# Designing a minibinder against an Hcp1 family effector

The target is an Hcp1 family type VI secretion system effector.

Target sequence: MTPDIFLKLETIKGESKDDAHKGEIDVESFTFGLQNGGAWSAGGGGGAGKVAFQDITVHKFADSSTPALMQACASGQHIKSGVLTVRKAGGKQEEFYKISLTNILVSSVVNTGANGGNPTEVLSLNFEEIKFDYKEQGEGGTLGGVVKFGWNIKRNVKV

Starting binder: GEPEYDLEDLTLEQLEKFGVQMLKDLGVYSEEEIKEKEKQIREAVKNNDKDMVVLLILKYMKQ

In silico complex, binder last:
């Protein structure tokens, strides 16, 4: 069962008709890269490795947000905040995973047209701060609560 | 409300159990992918490398 994924970007509207996420961007999937500079800290003497977050990549269909996203990318528009929300599909509809981004730049927009289908779009978002909230699912949960992590890239600190 | 945990404050045992269960619960990985990712988490735990366990968990938190 595929979860629902919504992206809210301050000032940019999408086509979601969901009662809780109306006007947000419908997302098919997302990924991000995370790397600790572990090789730099392998000796144990010099200092902590720097955490490197790569841009978050969002896969979606082209929609009403696409012209605004393209303009934001071309102009270097600063977007103050954004939230990715992941919700279980089905009757319970629990929002179990949230990623909050601060000080966002649309670093790329790549559109692909296809005969017989909706055009697809791959969006890359650069950011200065990221926060994760993950709520354990199911009977196998070990902590019974919300696991959090936050990092500010510019200041290189936990938040 | 519900209890809240900072990921970095968890013990290695807690991180391993959380990460392994998370891979199953996300619903985006095949059984083969889950086995592969679990192995990587368990190897980092075996190496007593908490930073790597945290990094792997965050890396695998995708949709």
């Amino acid at each position: 069962m595929t979860p629902d994924i919504f992206l809210k970007l301050e000032t940019i509207k999408g086509e979601s008709k969901d009662d809780a996420h109306k006007g947000e961007i419908d997302v098919e999937s997302f990924t991000f890269g995370l790397q600790n500079g572990g090789a730099w800290s392998a000796g144990g003497g010099g200092g902590a490795g720097k955490v490197a977050f790569q841009d978050i990549t969002v896969h979606k269909f082209a929609d009403s947000s696409t012209p605004a996203l393209m303009q934001a990318c071309a102009s270097g528009q600063h977007i103050k905040s954004g939230v990715l929300t992941v919700r279980k599909a089905g009757g319970k509809q629990e929002e179990f995973y949230k990623i909050s981004l601060t000080n966002i730049l649309v670093s790329s927009v790549v559109n692909t047209g296809a005969n017989g289908g909706n055009p697809t779009e791959v969006l890359s978002l650069n950011f200065e701060e990221i926060k994760f909230d993950y709520k354990e699912q199911g009977e196998g949960g070990t902590l019974g609560g919300v696991v959090k992590f936050g990092w500010n890239i510019k200041r290189n600190v936990k938040v | 409300g519900e209890p809240e945990y900072d990921l970095e404050d968890l013990t290695l045992e807690q991180l391993e159990k959380f990460g392994v269960q998370m891979l199953k619960d996300l619903g985006v990985y095949s059984e083969e992918e889950i086995k592969e990712k679990e192995k990587q988490i368990r190897e980092a735990v075996k190496n007593n490398d908490k930073d790597m366990v945290v990094l792997l968990i965050l890396k695998y938190m995708k949709q």

Every structure and effect described here comes from computational prediction, not measurement.

## Trial 1

The first parent, or best design so far, is the starting binder. Its Glu4 touches target Lys148, Gln21 touches Gly140, and Leu58 lies against Leu34 and Phe149. Is Glu4→Asp/Gln21→Met/Leu58→Ala predicted to engage the target more strongly?

Result: No, far less strongly, and no reliable pose emerges. Alanine may leave a hydrophobic gap where leucine sat, though any of the three substitutions could contribute.

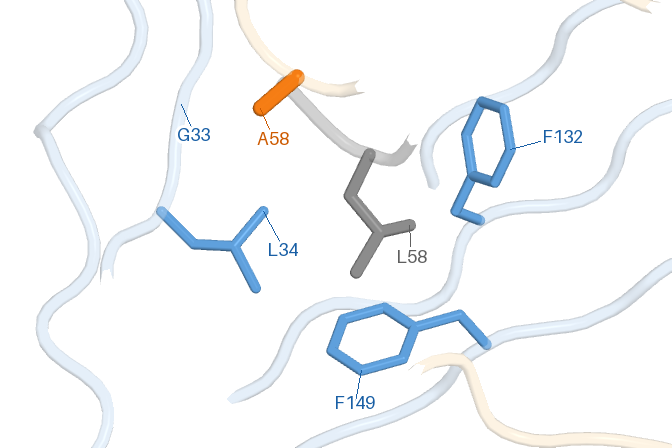
Leu58→Ala near target Leu34, Phe132 and Phe149, with the old side chain gray, the new one orange and target residues blue. These views use one predicted model apiece and draw its polar contacts as dashes; the text counts only contacts that most of the models share.

## Trial 2

Lys62, in the binder's tail, only grazes target Phe30 and Tyr97. Does Lys62→Pro at least equal the parent in predicted binding?

Result: Yes, it surpasses it and becomes the parent. Pro62 rests against target Tyr97 and takes over the backbone hydrogen bond that binder Met61 made to it. Binder Gln63 shifts its hydrogen bond from target Phe30 to Phe32. Proline's ring probably steadies the tail while offering the tyrosine a nonpolar surface.

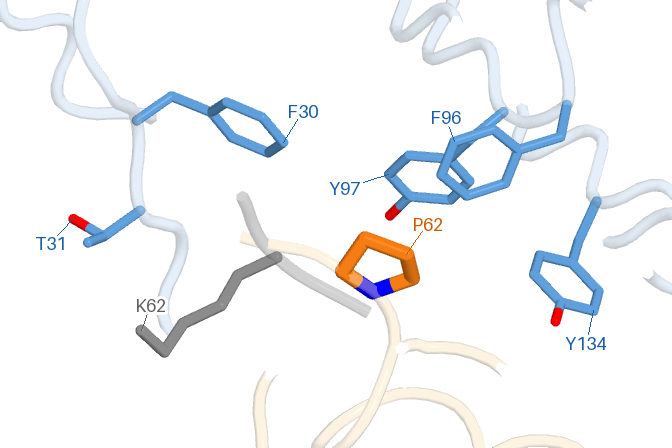
Lys62→Pro near target Phe30, Phe96 and Tyr97.

## Trial 3

Glu4, on the binder's strand, touches target Lys148. What does Glu4→Tyr do to predicted affinity?

Result: It leaves it about unchanged, so the parent stays. Tyr4 covers target Val146 as well as Lys148, and binder Asp6 and Asp9 gain salt bridges to target Lys148 and Lys158, respectively. The charge at position 4 appears dispensable.

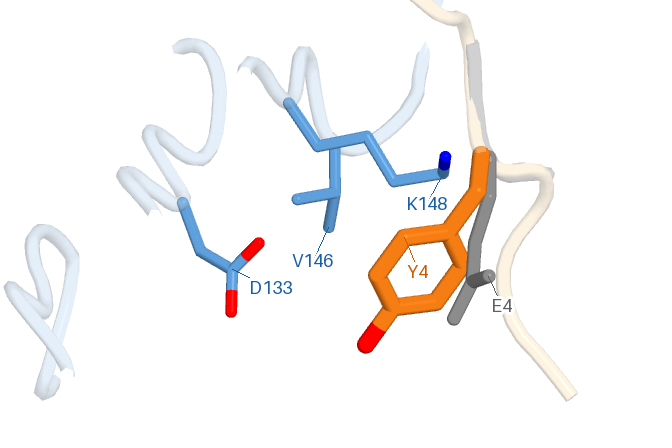
Glu4→Tyr near target Asp133, Val146 and Lys148.

## Trial 4

Binder Glu4 touches target Lys148. In the third helix, Leu58 sits among target Leu34, Phe132 and Phe149, while Lys59 brushes Leu34. Is Glu4→Phe/Leu58→Lys/Lys59→Glu expected to bind more strongly?

Result: No, far less strongly, with no dependable placement on the target. Since position 4 accepts an aromatic ring, suspicion falls on the helix, especially on putting lysine's charge into a hydrophobic patch.

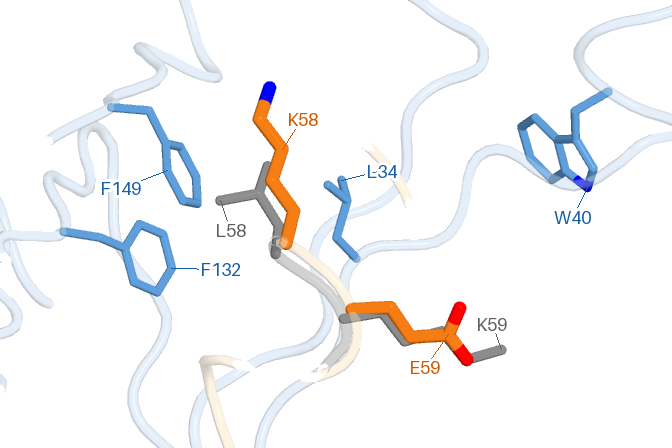
Leu58→Lys/Lys59→Glu near target Leu34, Trp40, Phe132 and Phe149.

## Trial 5

Binder Glu2 forms a salt bridge with target Lys135, and Gln14 skims Leu143. Binder Met61 touches target Tyr97 and Phe132, and Pro62 hydrogen-bonds to Tyr97. Is Glu2→Trp/Gln14→Ile/Met61→Phe/Pro62→Phe predicted to hold up against the parent?

Result: No, it falls short. Ile14 meets target Leu143, and the new phenylalanines reach hydrophobic residues including target Ile99 and Phe132. However, the salt bridge and position 62's contact with Tyr97 disappear. The added bulk may not repay the loss of the proline's fit.

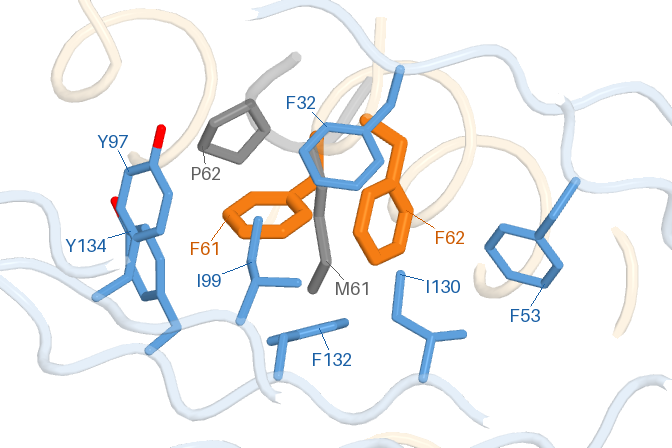
Met61→Phe/Pro62→Phe near target Phe32, Tyr97, Ile99 and Phe132, with the old binder laid onto the new pose.

## Trial 6

Binder Tyr5 lies against target Leu143 and hydrogen-bonds to its backbone. Binder Glu8 touches target Lys158, and Asp25 touches Gln137. How does Tyr5→Phe/Glu8→Gly/Asp25→Gln affect modelled affinity?

Result: It lowers it. Phe5 keeps the backbone pairing with target Val146 and Lys148 but lacks the hydroxyl that bonded to Leu143. Gly8 makes little contact, while Gln25 gains a hydrogen bond to the backbone of target Gln137. This trial alone cannot assign the loss.

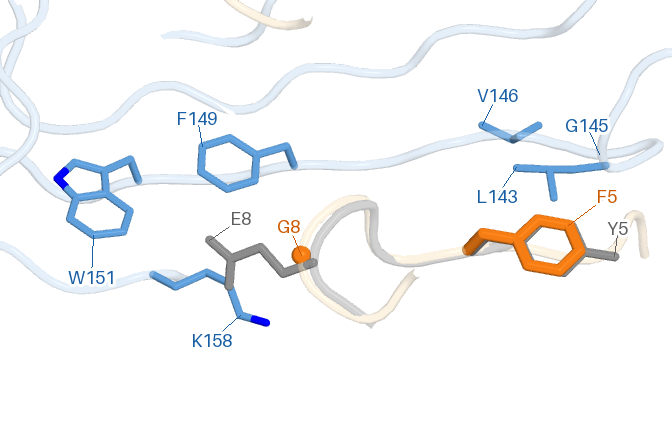
Tyr5→Phe/Glu8→Gly near target Leu143, Val146, Phe149 and Lys158.

## Trial 7

Binder Glu4 touches target Lys148, which Asp6 only grazes. Phe18, in the first helix, nestles among target Tyr134, Glu136, Leu143 and Val147. Is Glu4→Asn/Asp6→Tyr/Phe18→Asp predicted to strengthen binding?

Result: No, it weakens it greatly, leaving the pose uncertain. Asp18 is a plausible cause, since it replaces a large hydrophobic ring with a negative charge near target Glu136.

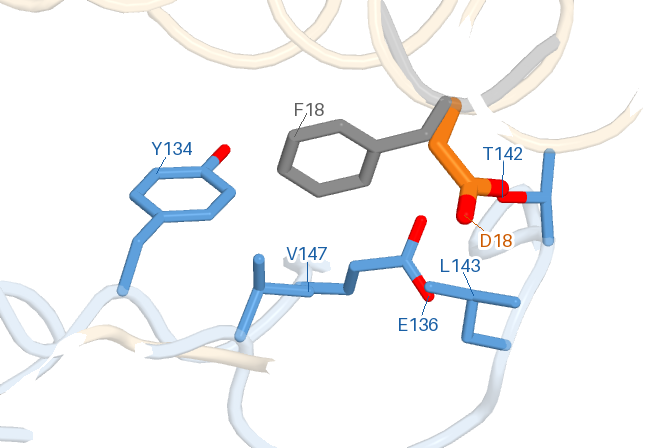
Phe18→Asp near target Tyr134, Glu136, Leu143 and Val147, with the variant laid onto the earlier design's pose.

## Trial 8

Gln40, in the binder's second helix, has no consistent contact with the target. Is Gln40→Met expected to bind at least as well as the parent?

Result: Yes, it roughly matches it, and the parent stays. Methionine finds no lasting contact either, which probably explains the lack of effect.

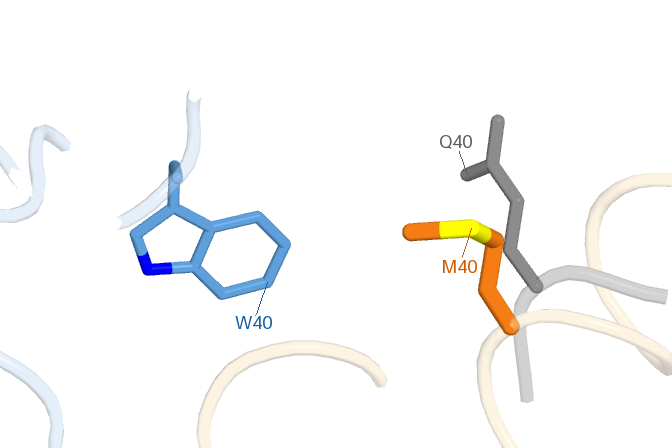
Binder Gln40→Met, shown with target Trp40.

## Trial 9

Binder Leu10 and Phe18 both touch target Leu143, with Phe18 also meeting Tyr134, Glu136 and Val147. Binder Val54 has no stable contact, and Pro62 rests on target Tyr97. What does Leu10→Val/Phe18→Tyr/Val54→Pro/Pro62→Val do to predicted affinity?

Result: It lowers it sharply, and no convincing complex forms. Proline may disrupt the third helix, and Tyr18 brings a hydroxyl into a largely nonpolar site, but the effects cannot be separated.

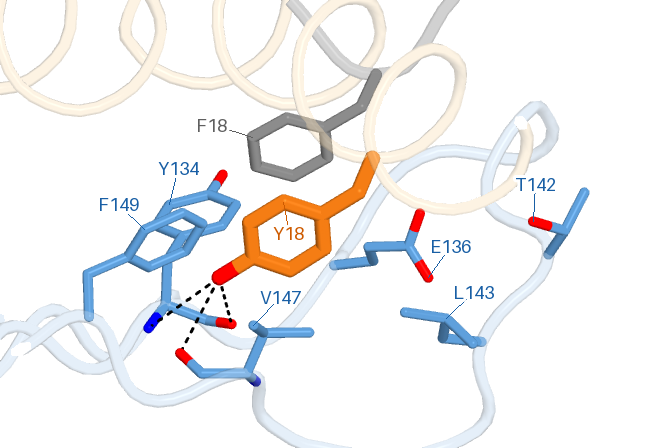
Phe18→Tyr near target Tyr134, Glu136, Leu143 and Val147.

## Trial 10

Binder Glu4 and Glu8 touch target Lys148 and Lys158, respectively, while Leu55 lies against Leu34, Asn36 and Trp40. Is Glu4→Trp/Glu8→Ala/Leu55→Ile predicted to engage the target more strongly?

Result: Yes, more strongly, and all three substitutions carry forward. Trp4 spans target Val146 and Lys148, while Ala8 and Ile55 keep their predecessors' partners. Binder Asp51 gains a hydrogen bond to the backbone of target Trp40, Val54 reaches Phe149, and Met61 reaches Tyr134. A better-seated third helix may contribute, though no substitution can be credited alone.

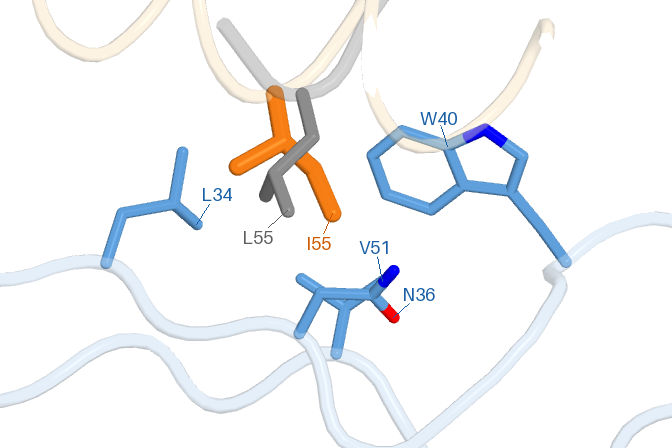
Leu55→Ile near target Leu34, Asn36, Trp40 and Val51.

## Trial 11

Binder Tyr5 still lies against target Leu143 and hydrogen-bonds to its backbone. Does Tyr5→Phe alone reach the new parent's level of predicted binding?

Result: Yes, it about matches it, and the parent stays. Phe5 keeps the packing and strand pairing but loses that hydrogen bond, and binder Asp51 loses its bond to the backbone of target Trp40. The hydroxyl seems expendable, which points to the other substitutions in trial 6.

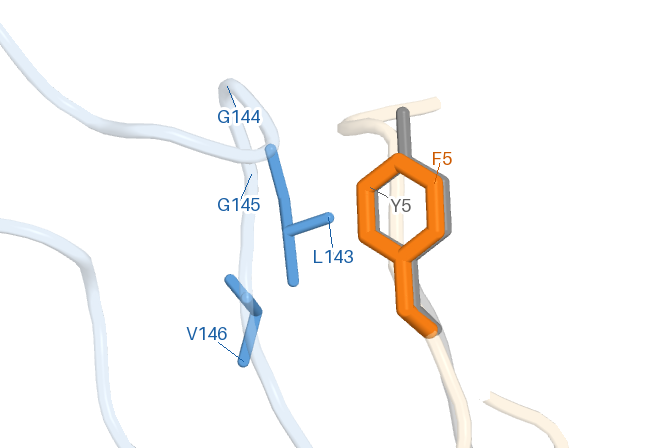
Tyr5→Phe near target Leu143, Gly144, Gly145 and Val146.

## Trial 12

Binder Asp6 forms a salt bridge with target Lys158, and Phe18 sits among Tyr134, Glu136, Leu143 and Val147. Binder Pro62 touches target Phe96 and Tyr97. How does Asp6→Glu/Phe18→Met/Pro62→Arg change expected affinity?

Result: It lowers it greatly. Glu6 loses the salt bridge, and Arg62 only skims the target, with no hydrogen bond to Tyr97. Met18 keeps the same neighbors, though a flexible chain may fill the site less well than a ring. All three could contribute.

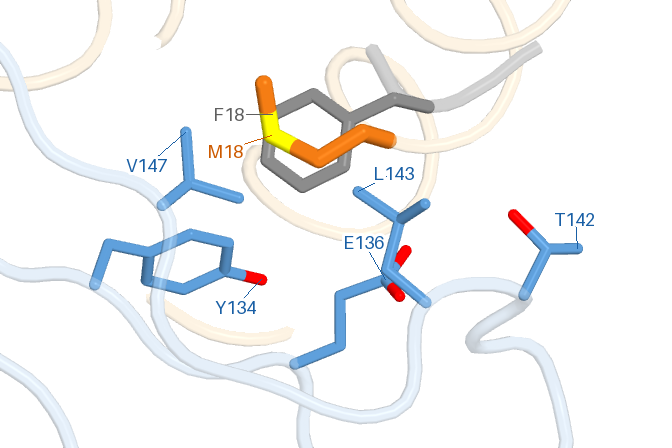
Phe18→Met near target Tyr134, Glu136, Leu143 and Val147.

## Trial 13

Asp25, in the binder's first helix, touches target Gln137. Is Asp25→Gln alone predicted to tighten binding?

Result: No, it weakens it. Gln25 still touches target Gln137, while binder Pro62 gains contact with target Tyr134 and binder Ile55 loses target Leu34. These shifts do not clearly explain the drop, but the substitution may account for some of the loss in trial 6.

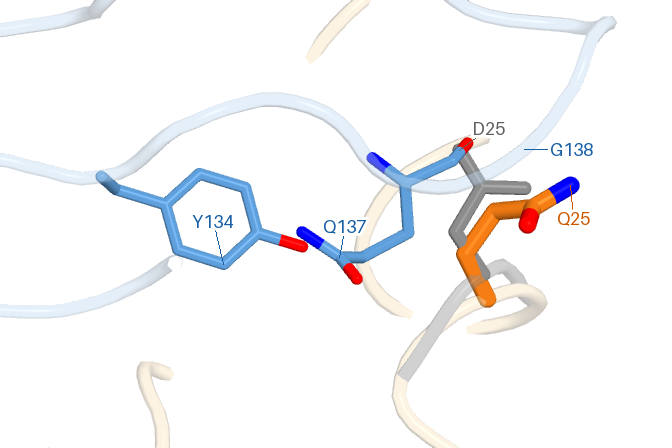
Asp25→Gln near target Tyr134, Gln137 and Gly138.

## Trial 14

Leu7, just past the binder's strand, touches target Val147 and Phe149 and pairs with the backbone of Lys148. Does Leu7→Ile bind at least as well as the parent in the prediction?

Result: No, it falls short. Ile7 keeps those contacts, but binder Val54, Ile55 and Leu58 lose target Phe149, Leu34 and Phe132, respectively. Isoleucine branches closer to the backbone, which may nudge the third helix out of place.

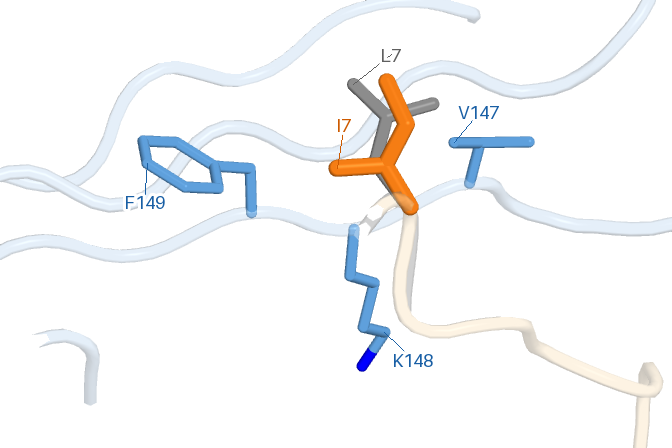
Leu7→Ile near target Val147, Lys148 and Phe149.

## Trial 15

Binder Glu2 forms a salt bridge with target Lys135. In the tail, Met61 and Pro62 lie against target aromatics including Tyr97, and Gln63 hydrogen-bonds to the backbone of Phe32. What does Glu2→Lys/Met61→Gln/Pro62→Arg/Gln63→Glu do to computed affinity?

Result: It lowers it steeply, and the binder has no trustworthy pose. A more polar, charged tail probably suits this aromatic surface poorly, and Lys2 may repel target Lys135.

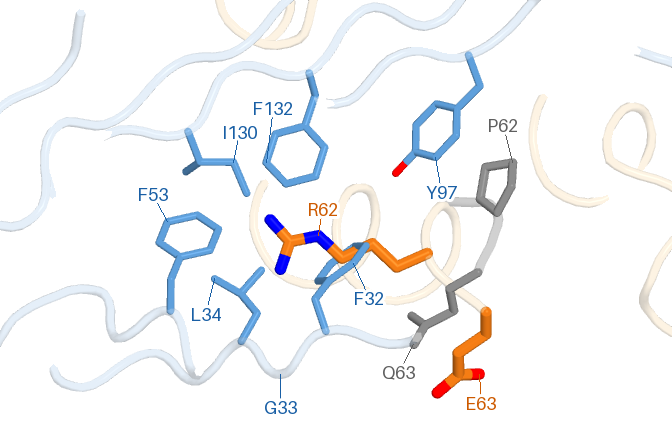
Pro62→Arg/Gln63→Glu near target Phe32, Leu34, Tyr97 and Phe132, with the variant laid onto the earlier design's pose.

## Trial 16

Binder Glu2 pairs with target Lys135, Tyr5 and Phe18 both touch Leu143, and Asp51 hydrogen-bonds to Trp40. Is Glu2→Phe/Tyr5→Phe/Phe18→Trp/Asp51→Ile expected to engage the target more strongly?

Result: No, far less strongly, and its placement is unreliable. Tyr5→Phe is tolerated alone, so the others are likelier causes. Trp18 may be too large for its site, and isoleucine's side chain cannot hydrogen-bond as aspartate's can.

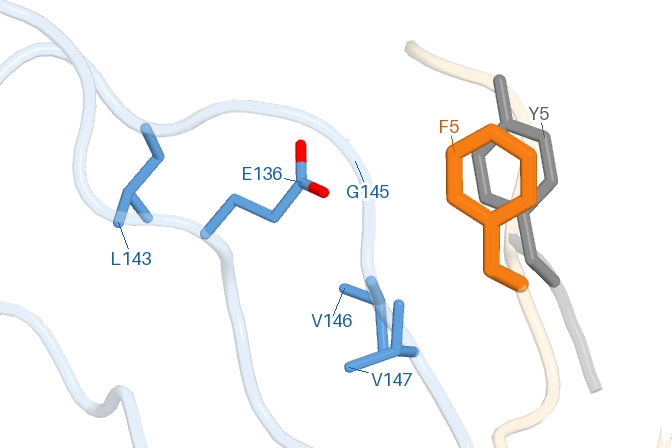
Tyr5→Phe near target Leu143, Gly145, Val146 and Val147.

## Trial 17

Binder Glu2 touches target Val146 and forms a salt bridge with Lys135. Binder Val28 and Glu32 have no regular target contact, while Val54 touches target Trp40 and Phe149. Is Glu2→Gly/Val28→Ile/Glu32→Lys/Val54→Met predicted to be at least as good as the parent?

Result: Yes, it surpasses it, and all four substitutions are kept. Gly2 and Lys32 make no lasting contact, Ile28 grazes target Met1, and Met54 retains only Phe149. Binder Pro3 gains contact with target Gly144 and Gly145, perhaps because glycine frees the chain to settle there. The contacts do not single out a cause, but the salt bridge appears unnecessary.

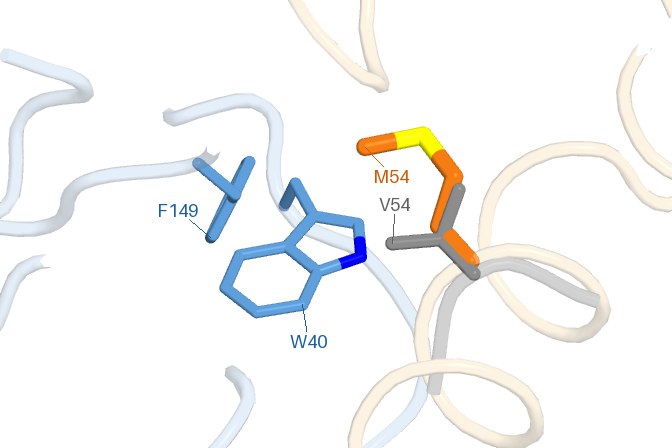
Val54→Met near target Trp40 and Phe149.

## What this target wants from a binder

The design from trial 17 is the best overall, predicted to bind far better than the start, with a confidently modelled interface. It carries Glu2→Gly/Glu4→Trp/Glu8→Ala/Val28→Ile/Glu32→Lys/Val54→Met/Leu55→Ile/Lys62→Pro.

Final binder: GGPWYDLADLTLEQLEKFGVQMLKDLGIYSEKEIKEKEKQIREAVKNNDKDMVMILILKYMPQ

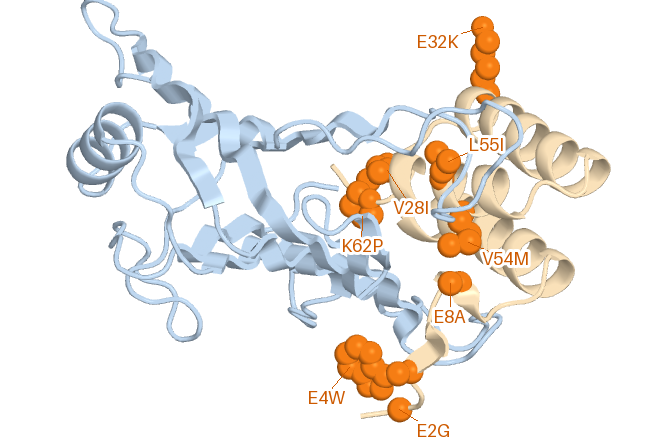
The final complex, with the target pale blue, the binder pale orange and side chains that differ from the start as orange spheres.

The predictions favor a binder strand that pairs with the backbone of target Val146 and Lys148. On the binder, position 4 accepts a large aromatic, position 5 takes tyrosine or phenylalanine against target Leu143, and position 7 prefers leucine to isoleucine. Binder Asp6 supplies a salt bridge to target Lys158.

In the binder's helices, the favored designs keep Phe18 against target Tyr134, Leu143 and Val147, and Asp25 beside Gln137. Hydrophobic side chains at binder positions 54, 55 and 58 cover target Leu34, Trp40, Phe132 and Phe149, with binder Asp51 hydrogen-bonding to Trp40. The tail does best with Met61 and Pro62 against target Tyr97 and its aromatic neighbors.

The predictions argue against isoleucine at binder position 7 and glutamine at 25. Replacing binder Phe18, Leu58 or Pro62 also looks risky, especially with a charged residue, although those replacements are only tested alongside others. Extra contacts alone do not ensure stronger predicted binding.